# A minibinder against a tyrosine-bearing site on a Cro/CI family regulator

A tyrosine on a loop offered a broad aromatic face at a site otherwise rich in charged and polar side chains. It belonged to the target, a Cro/CI family transcriptional regulator from Apilactobacillus, and the binder was a 90-residue miniprotein. All structures and outcomes here were computed, and none was confirmed by experiment.

Target sequence: MKSISDNKLRISLKAARVNANMTQSEAAKKLTDITEVYITKDRIRYFEKSPQNVPDVFGKELAKMYKIPRDCIFFGTLSTKSCHRFRKRD

Starting binder: NPPTEGLSPAEFARQQRITREAVEAADREVGASDDDESDAERILRLMAAIRYVARNGEDLRLSLYFLEIQFGFPPDEFEAIVRRGLASAQ

Modelled complex:
């Protein structure tokens, strides 16, 4: 299998959940059971909208729950803003 | 820093119980939908949960923080919802 040009295959956290045939409520319940931290469907929804804010511990467990390697799930910032210049060119 | 810093395990567990009770009460009052819940419905549920912790919580600031992390609204938006929820509790 060849990777897509110059990119690793990464899917959204939502896509990973849907592919695992889990609702947000089911994912929340299972994550709660695994971590012993109360997690609601609202927090799952938040994680899906802001994956950069998922704590490492939860990201690891979510990947295991969804049966997808963590490296295949995108945990970065979902941004639609214009490019922001970080430094000037010569 | 977060209000959770320095909490004993017992205090953390108590706050998780209060949060669960508040979310469950809100779901019964407003109704809960897993997938296509509108922002308006989410705000109504959050306002109901806020009223619950105001009536039943021992540490309002801490209980509100636990709700904030579940719902994930931006801080300014969350504060506005809290004001609305508390005002409507008259």
């Amino acid at each position: 299998m060849k990777s897509i040009s110059d990119n690793k295959l990464r899917i959204s956290l939502k896509a990973a959940r849907v592919n695992a045939n889990m609702t947000q409520s089911e994912a929340a319940k299972k994550l709660t059971d695994i971590t012993e931290v109360y997690i609601t469907k609202d927090r799952i929804r938040y994680f899906e909208k802001s994956p950069q804010n998922v704590p490492d511990v939860f990201g690891k467990e979510l990947a295991k729950m969804y049966k997808i390697p963590r490296d295949c799930i995108f945990f970065g910032t979902l941004s639609t803003k214009s490019c922001h210049r970080f430094r000037k060119r010569d | 820093n977060p209000p959770t810093e320095g909490l004993s395990p017992a205090e953390f567990a108590r706050q998780q119980r209060i949060t669960r009770e508040a979310v469950e009460a809100a779901d019964r009052e407003v109704g809960a939908s897993d997938d296509d819940e509108s922002d308006a419905e989410r705000i109504l549920r959050l306002m109901a949960a806020i009223r619950y912790v105001a009536r039943n919580g021992e540490d309002l600031r801490l209980s509100l923080y636990f709700l904030e992390i579940q719902f994930g609204f931006p801080p300014d938006e969350f504060e506005a919802i809290v004001r609305r929820g508390l005002a409507s509790a008259q």

In the starting model, the binder's first helix lay against that tyrosine, Tyr38. An acidic loop followed, the second helix supplied salt bridges, and the third brought Gln70 to the target's Thr40. Each trial altered the best design so far, called the parent.

## Trial 1: D34N and Q70E

D34N with Q70E was predicted to be highly unfavorable for binding. The binder's Asp34 had hydrogen-bonded to target Thr23 and Ser25, and its Gln70 to Thr40 and the backbone of Tyr38 and Thr40. The variant could not be docked reliably. Glutamate lacks glutamine's hydrogen-bond donor, a plausible cost, but the loss of charge at position 34 may also have mattered.

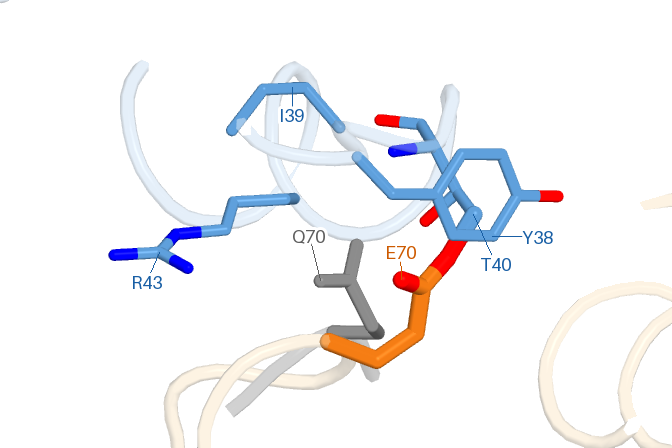
Q70E beside target Tyr38, Thr40 and Arg43, with the old side chain gray, the new one orange and target residues blue. Each close-up shows one of several predicted models, with close polar atoms joined by dashes; only those that persist from model to model count as bonds in the text.

## Trial 2: R45E and Q70V

The evaluation of R45E with Q70V predicted a far looser binder than the parent. The binder's Arg45 had formed a salt bridge with target Asp42, which glutamate would tend to repel, and valine could not reproduce the side-chain hydrogen bonds of Gln70. Either change might explain why no dependable complex emerged.

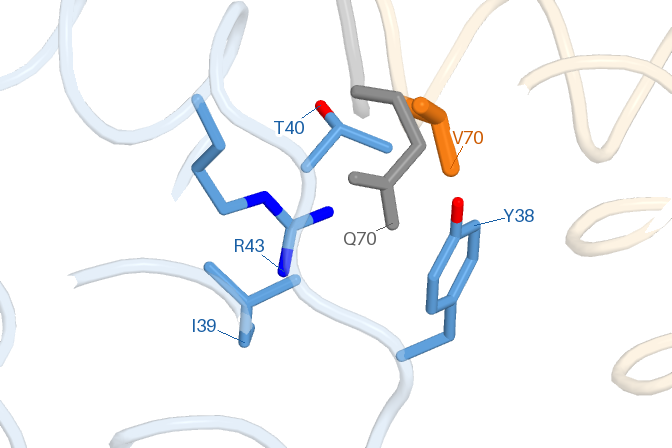
Q70V beside target Tyr38, Thr40 and Arg43.

## Trial 3: D27E, D34H and I69D

The variant carrying D27E, D34H and I69D was expected to bind much more weakly than the parent. The binder's Asp27 and Ile69 had only grazed target Lys41 and Arg43, respectively, whereas Asp34 had held Thr23 and Ser25. A bulky ring in the loop or a charge replacing a hydrophobic helix residue could have been disruptive, but the placement was too uncertain to tell.

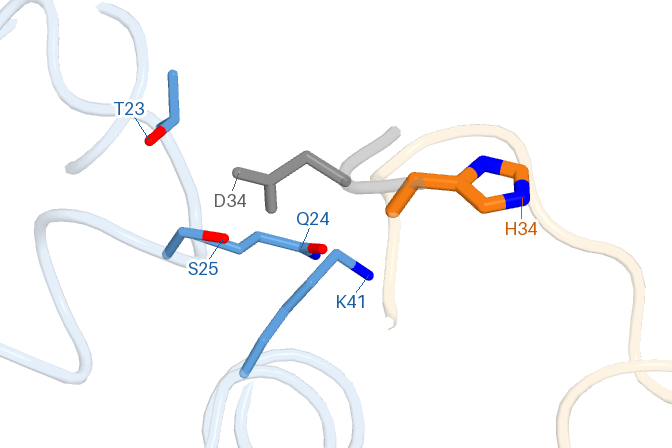
D34H near target Thr23, Gln24, Ser25 and Lys41.

## Trial 4: Q70N

The Q70N variant was predicted to bind less avidly than the parent. Asparagine kept the amide of the binder's Gln70 but shortened its reach by one methylene, and the model no longer settled on a binding mode. This single substitution suggested that the amide needed glutamine's length to meet target Thr40 and the nearby backbone.

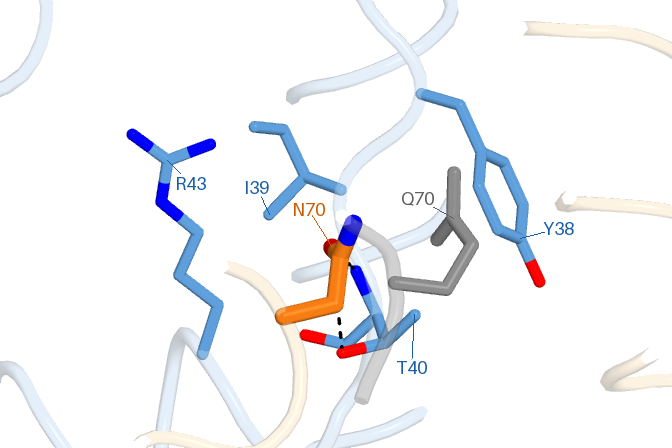
Q70N beside target Tyr38, Thr40 and Arg43.

## Trial 5: D27L and R42D

With D27L and R42D, predicted binding deteriorated sharply. The binder's Arg42 had paired with target Asp42 and lain against target Arg45, so the reversal would have set one carboxylate against another. That seemed a likelier cause than losing Asp27's marginal contact with target Lys41, although the changes were not separated and no trustworthy arrangement was found.

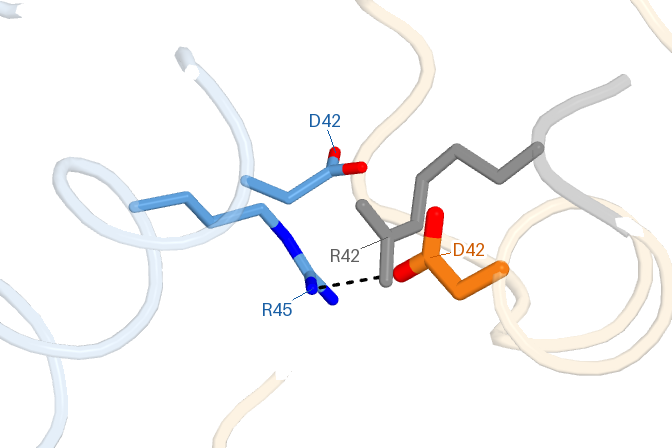
Binder substitution R42D beside target Asp42 and Arg45.

## Trial 6: G72Q

For G72Q, the computed verdict was an improved binder. Gly72, in the loop after the binder's third helix, had hardly reached target Tyr46, whereas glutamine rested against it, probably filling unused space. Elsewhere, the backbone of binder Ser33 gained a hydrogen bond to target Lys41, while that of Glu37 lost one to target Arg45. This variant became the parent.

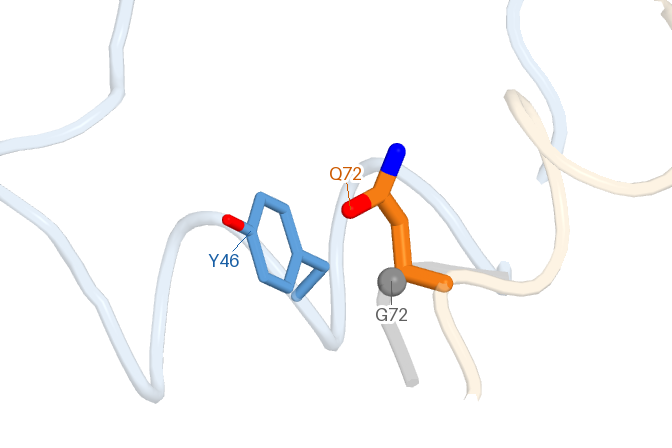
G72Q beside target Tyr46.

## Trial 7: D39Y and R42Y

D39Y with R42Y was strongly unfavorable for predicted binding. On the binder's second helix, Asp39 had formed a salt bridge with target Arg45, and Arg42 with target Asp42. Tyrosines added bulk but could preserve neither ion pair, which may explain why the variant found no convincing position on the target.

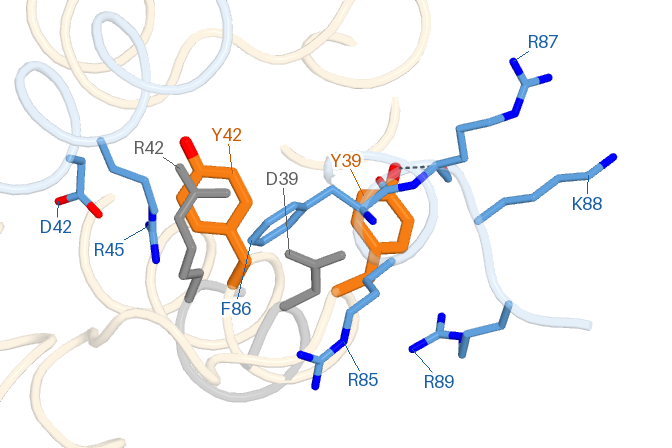
Binder substitutions D39Y and R42Y with target Asp42, Arg45 and the segment from Arg85 to Arg89.

## Trial 8: E37R

When E37R was evaluated, the result was a far looser predicted binder than the parent. Glu37, in the binder's acidic loop, had sat near the like charge of target Asp42, so a reversal might have looked helpful. Yet no reliable complex formed in the model. The old contact did not explain this, though repulsion from the neighboring target Lys41 was one possibility.

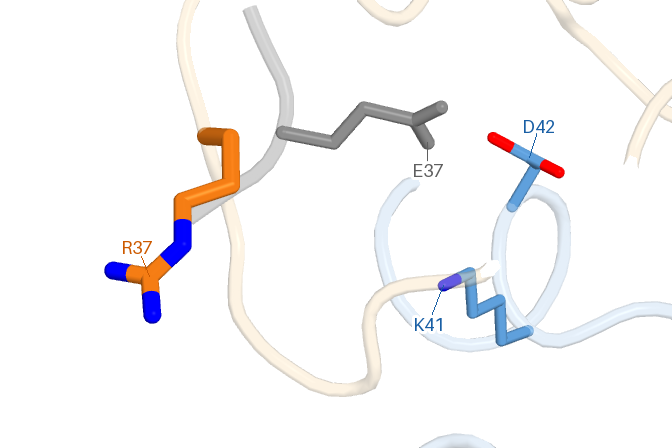
E37R near target Lys41 and Asp42.

## Trial 9: D34G

The D34G variant was expected to bind about as tightly as the parent. The binder's Asp34 gave up its hydrogen bonds to target Thr23, Gln24 and Ser25, and glycine merely brushed Lys41. However, binder Asp35 now lay against Thr23, and Asp36 formed a salt bridge with target Lys14. A more flexible loop apparently let these neighbors compensate. The parent was retained.

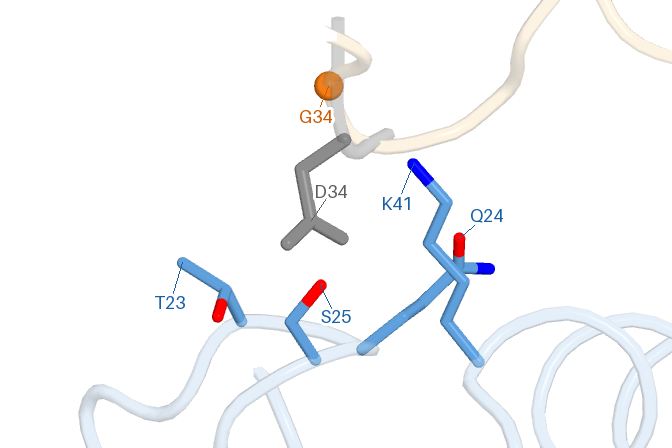
D34G near target Thr23, Gln24, Ser25 and Lys41.

## Trial 10: Q16L, T19M and I69W

The variant with Q16L, T19M and I69W was predicted to bind far less avidly than the parent. Binder Leu16 and Met19 still touched target Tyr38, but Gln16's hydrogen bond to its backbone and contact with Val37 were gone. Binder Trp69 kept the contact with target Arg43, added a backbone hydrogen bond to it and reached Ile39. Meanwhile, binder Asp35 left target Gln24 and approached the like-charged Glu48. The added hydrophobic surface apparently failed to offset these polar costs.

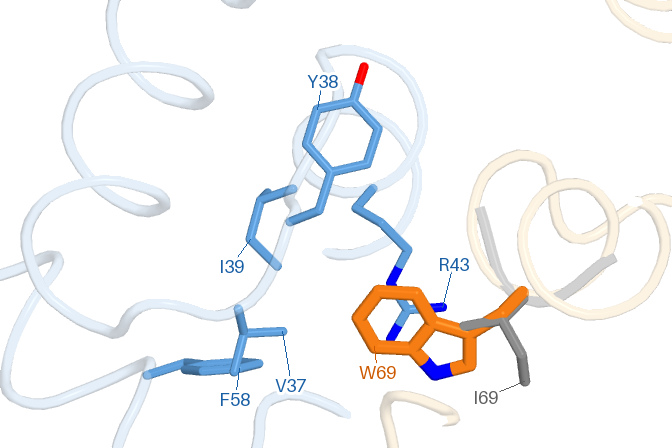
I69W among target Val37, Tyr38, Ile39, Arg43 and Phe58.

## Trial 11: D35Q, Q70W and Q72L

Under D35Q, Q70W and Q72L, modelled binding fell steeply. The binder's Asp35 had formed a salt bridge with target Arg17, Gln70 had hydrogen-bonded around Thr40, and Gln72 had rested on Tyr46. The substitutions removed the charge from the first and the amides from the others. With no credible placement, the loss could not be assigned among them.

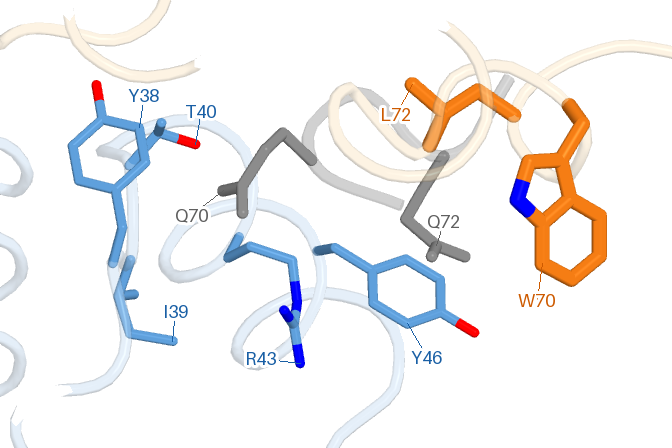
Q70W and Q72L, laid onto the parent's pose, near target Tyr38, Thr40, Arg43 and Tyr46.

## Trial 12: D34A

The computed verdict on D34A was a severely impaired binder. Like glycine, alanine gave up the binder's hydrogen bonds to target Thr23, Gln24 and Ser25 and only skimmed Lys41. This time no compensating contacts appeared, and binder Ser33 lost its backbone bond to Lys41. The contrast suggested that the loop could spare Asp34 only when given glycine's backbone freedom.

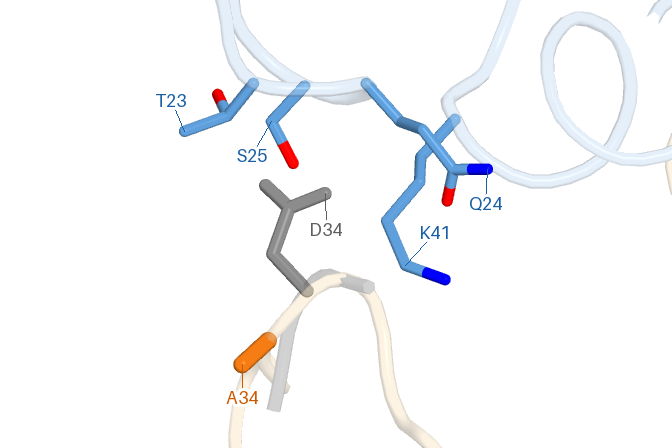
D34A near target Thr23, Gln24, Ser25 and Lys41.

## Trial 13: D35E and F71E

D35E with F71E was predicted to be very unfavorable for binding. The binder's Asp35 had engaged target Arg17 and Gln24, and glutamate kept its charge but lengthened the side chain. Binder Phe71 had lain against target Asp42, where a new carboxylate risked repulsion. Either could have contributed, since the model left the binder's position unresolved.

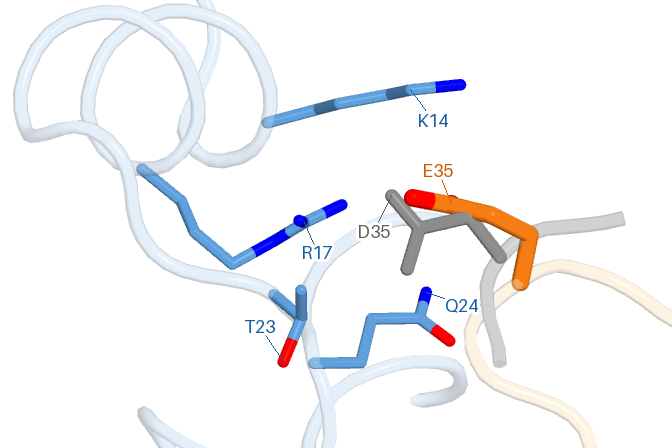
D35E near target Lys14, Arg17, Thr23 and Gln24.

## Trial 14: R28A, D34G and E37D

Evaluated together, R28A, D34G and E37D gave a tighter predicted binder than the parent. The binder's Gly34 traded the contacts around target Ser25 for a backbone hydrogen bond to Lys41. Asp37 formed a salt bridge with the same lysine, while binder Asp36 engaged target Lys14 and Gln24. Position 28 made no persistent target contact before or after. Because D34G alone had been neutral, the gain presumably required at least one companion, plausibly the shorter acid at 37. All three were carried forward.

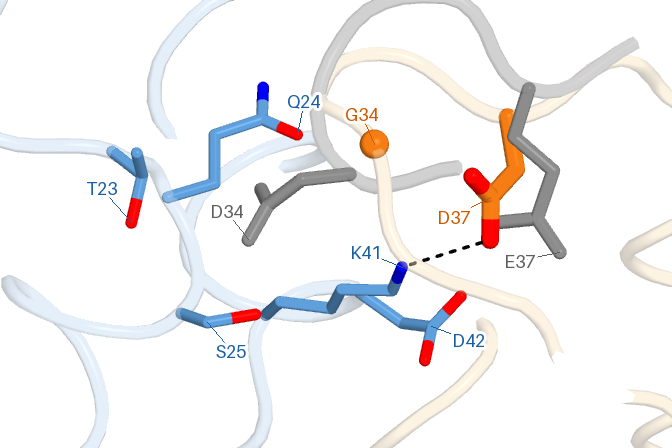
D34G and E37D near target Thr23, Gln24, Ser25, Lys41 and Asp42.

## Trial 15: T19W and S33H

The variant with T19W and S33H was expected to bind more tightly than the parent. Tryptophan offered target Tyr38 a broader surface than threonine had, and binder Val23 and Phe66 also closed onto the tyrosine, although Gln70 lost its bond to that residue's backbone. Binder His33, like the serine before it, scarcely met target Lys41, but neighboring Ala32 gained a backbone hydrogen bond to it. Better enclosure of Tyr38 was a plausible explanation, and both substitutions were kept.

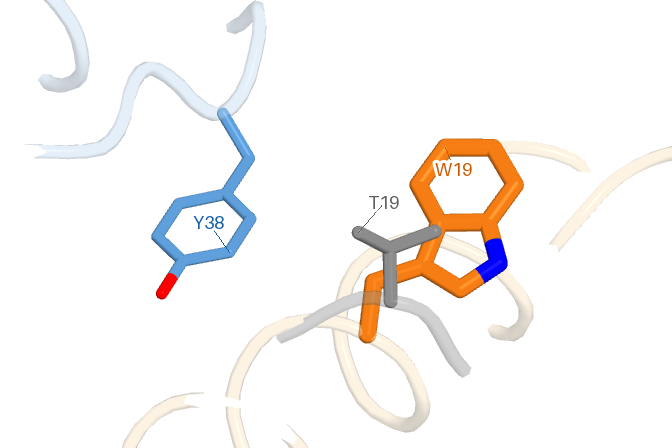
T19W beside target Tyr38.

## Trial 16: N1Q and W19T

The variant with N1Q and W19T was predicted to bind less avidly than the parent. The binder's first residue made no lasting target contact in either form. Thr19 still touched target Tyr38, but binder Phe66 drew away and Gln70 regained its bond to the tyrosine's backbone. This reversal, with His33 still present, supported a role for tryptophan, though N1Q was not tested alone.

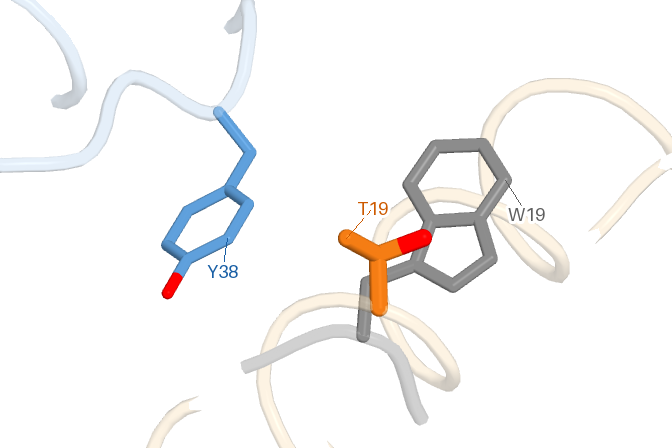
W19T beside target Tyr38.

## The final design

The best design came from trial 15 and carried T19W, R28A, S33H, D34G, E37D and G72Q. It was predicted to bind far better than the starting design, with a confidently modelled interface.

Final binder: NPPTEGLSPAEFARQQRIWREAVEAADAEVGAHGDDDSDAERILRLMAAIRYVARNGEDLRLSLYFLEIQFQFPPDEFEAIVRRGLASAQ

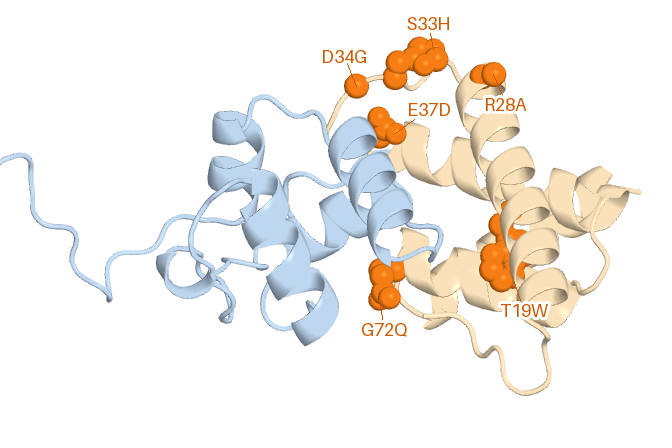
The final complex, with the target pale blue, the binder pale orange and side chains that differ from the start as orange spheres.

## What the predictions favored

The predictions favored enclosing target Tyr38 with a large aromatic residue at binder position 19, supported by Arg20, Val23 and Phe66, while Gln16 bonded to the target backbone. Target Thr40 suited the full-length amide of binder Gln70, and Tyr46 suited glutamine over glycine at 72.

The charged surface favored a flexible, acidic binder loop, with Gly34 followed by Asp35, Asp36 and Asp37 facing target Arg17, Lys14 and Lys41, respectively. Target Asp42 was met by binder Arg42 and Arg45, with Phe71 alongside.

The clearest things to avoid were alanine at binder position 34, arginine at 37 and asparagine at 70, each disfavored on its own. Acids facing target Asp42, and hydrophobic replacements for the binder's hydrogen-bonding glutamines, also fared poorly in the predictions, although they were tested only in combination with other substitutions.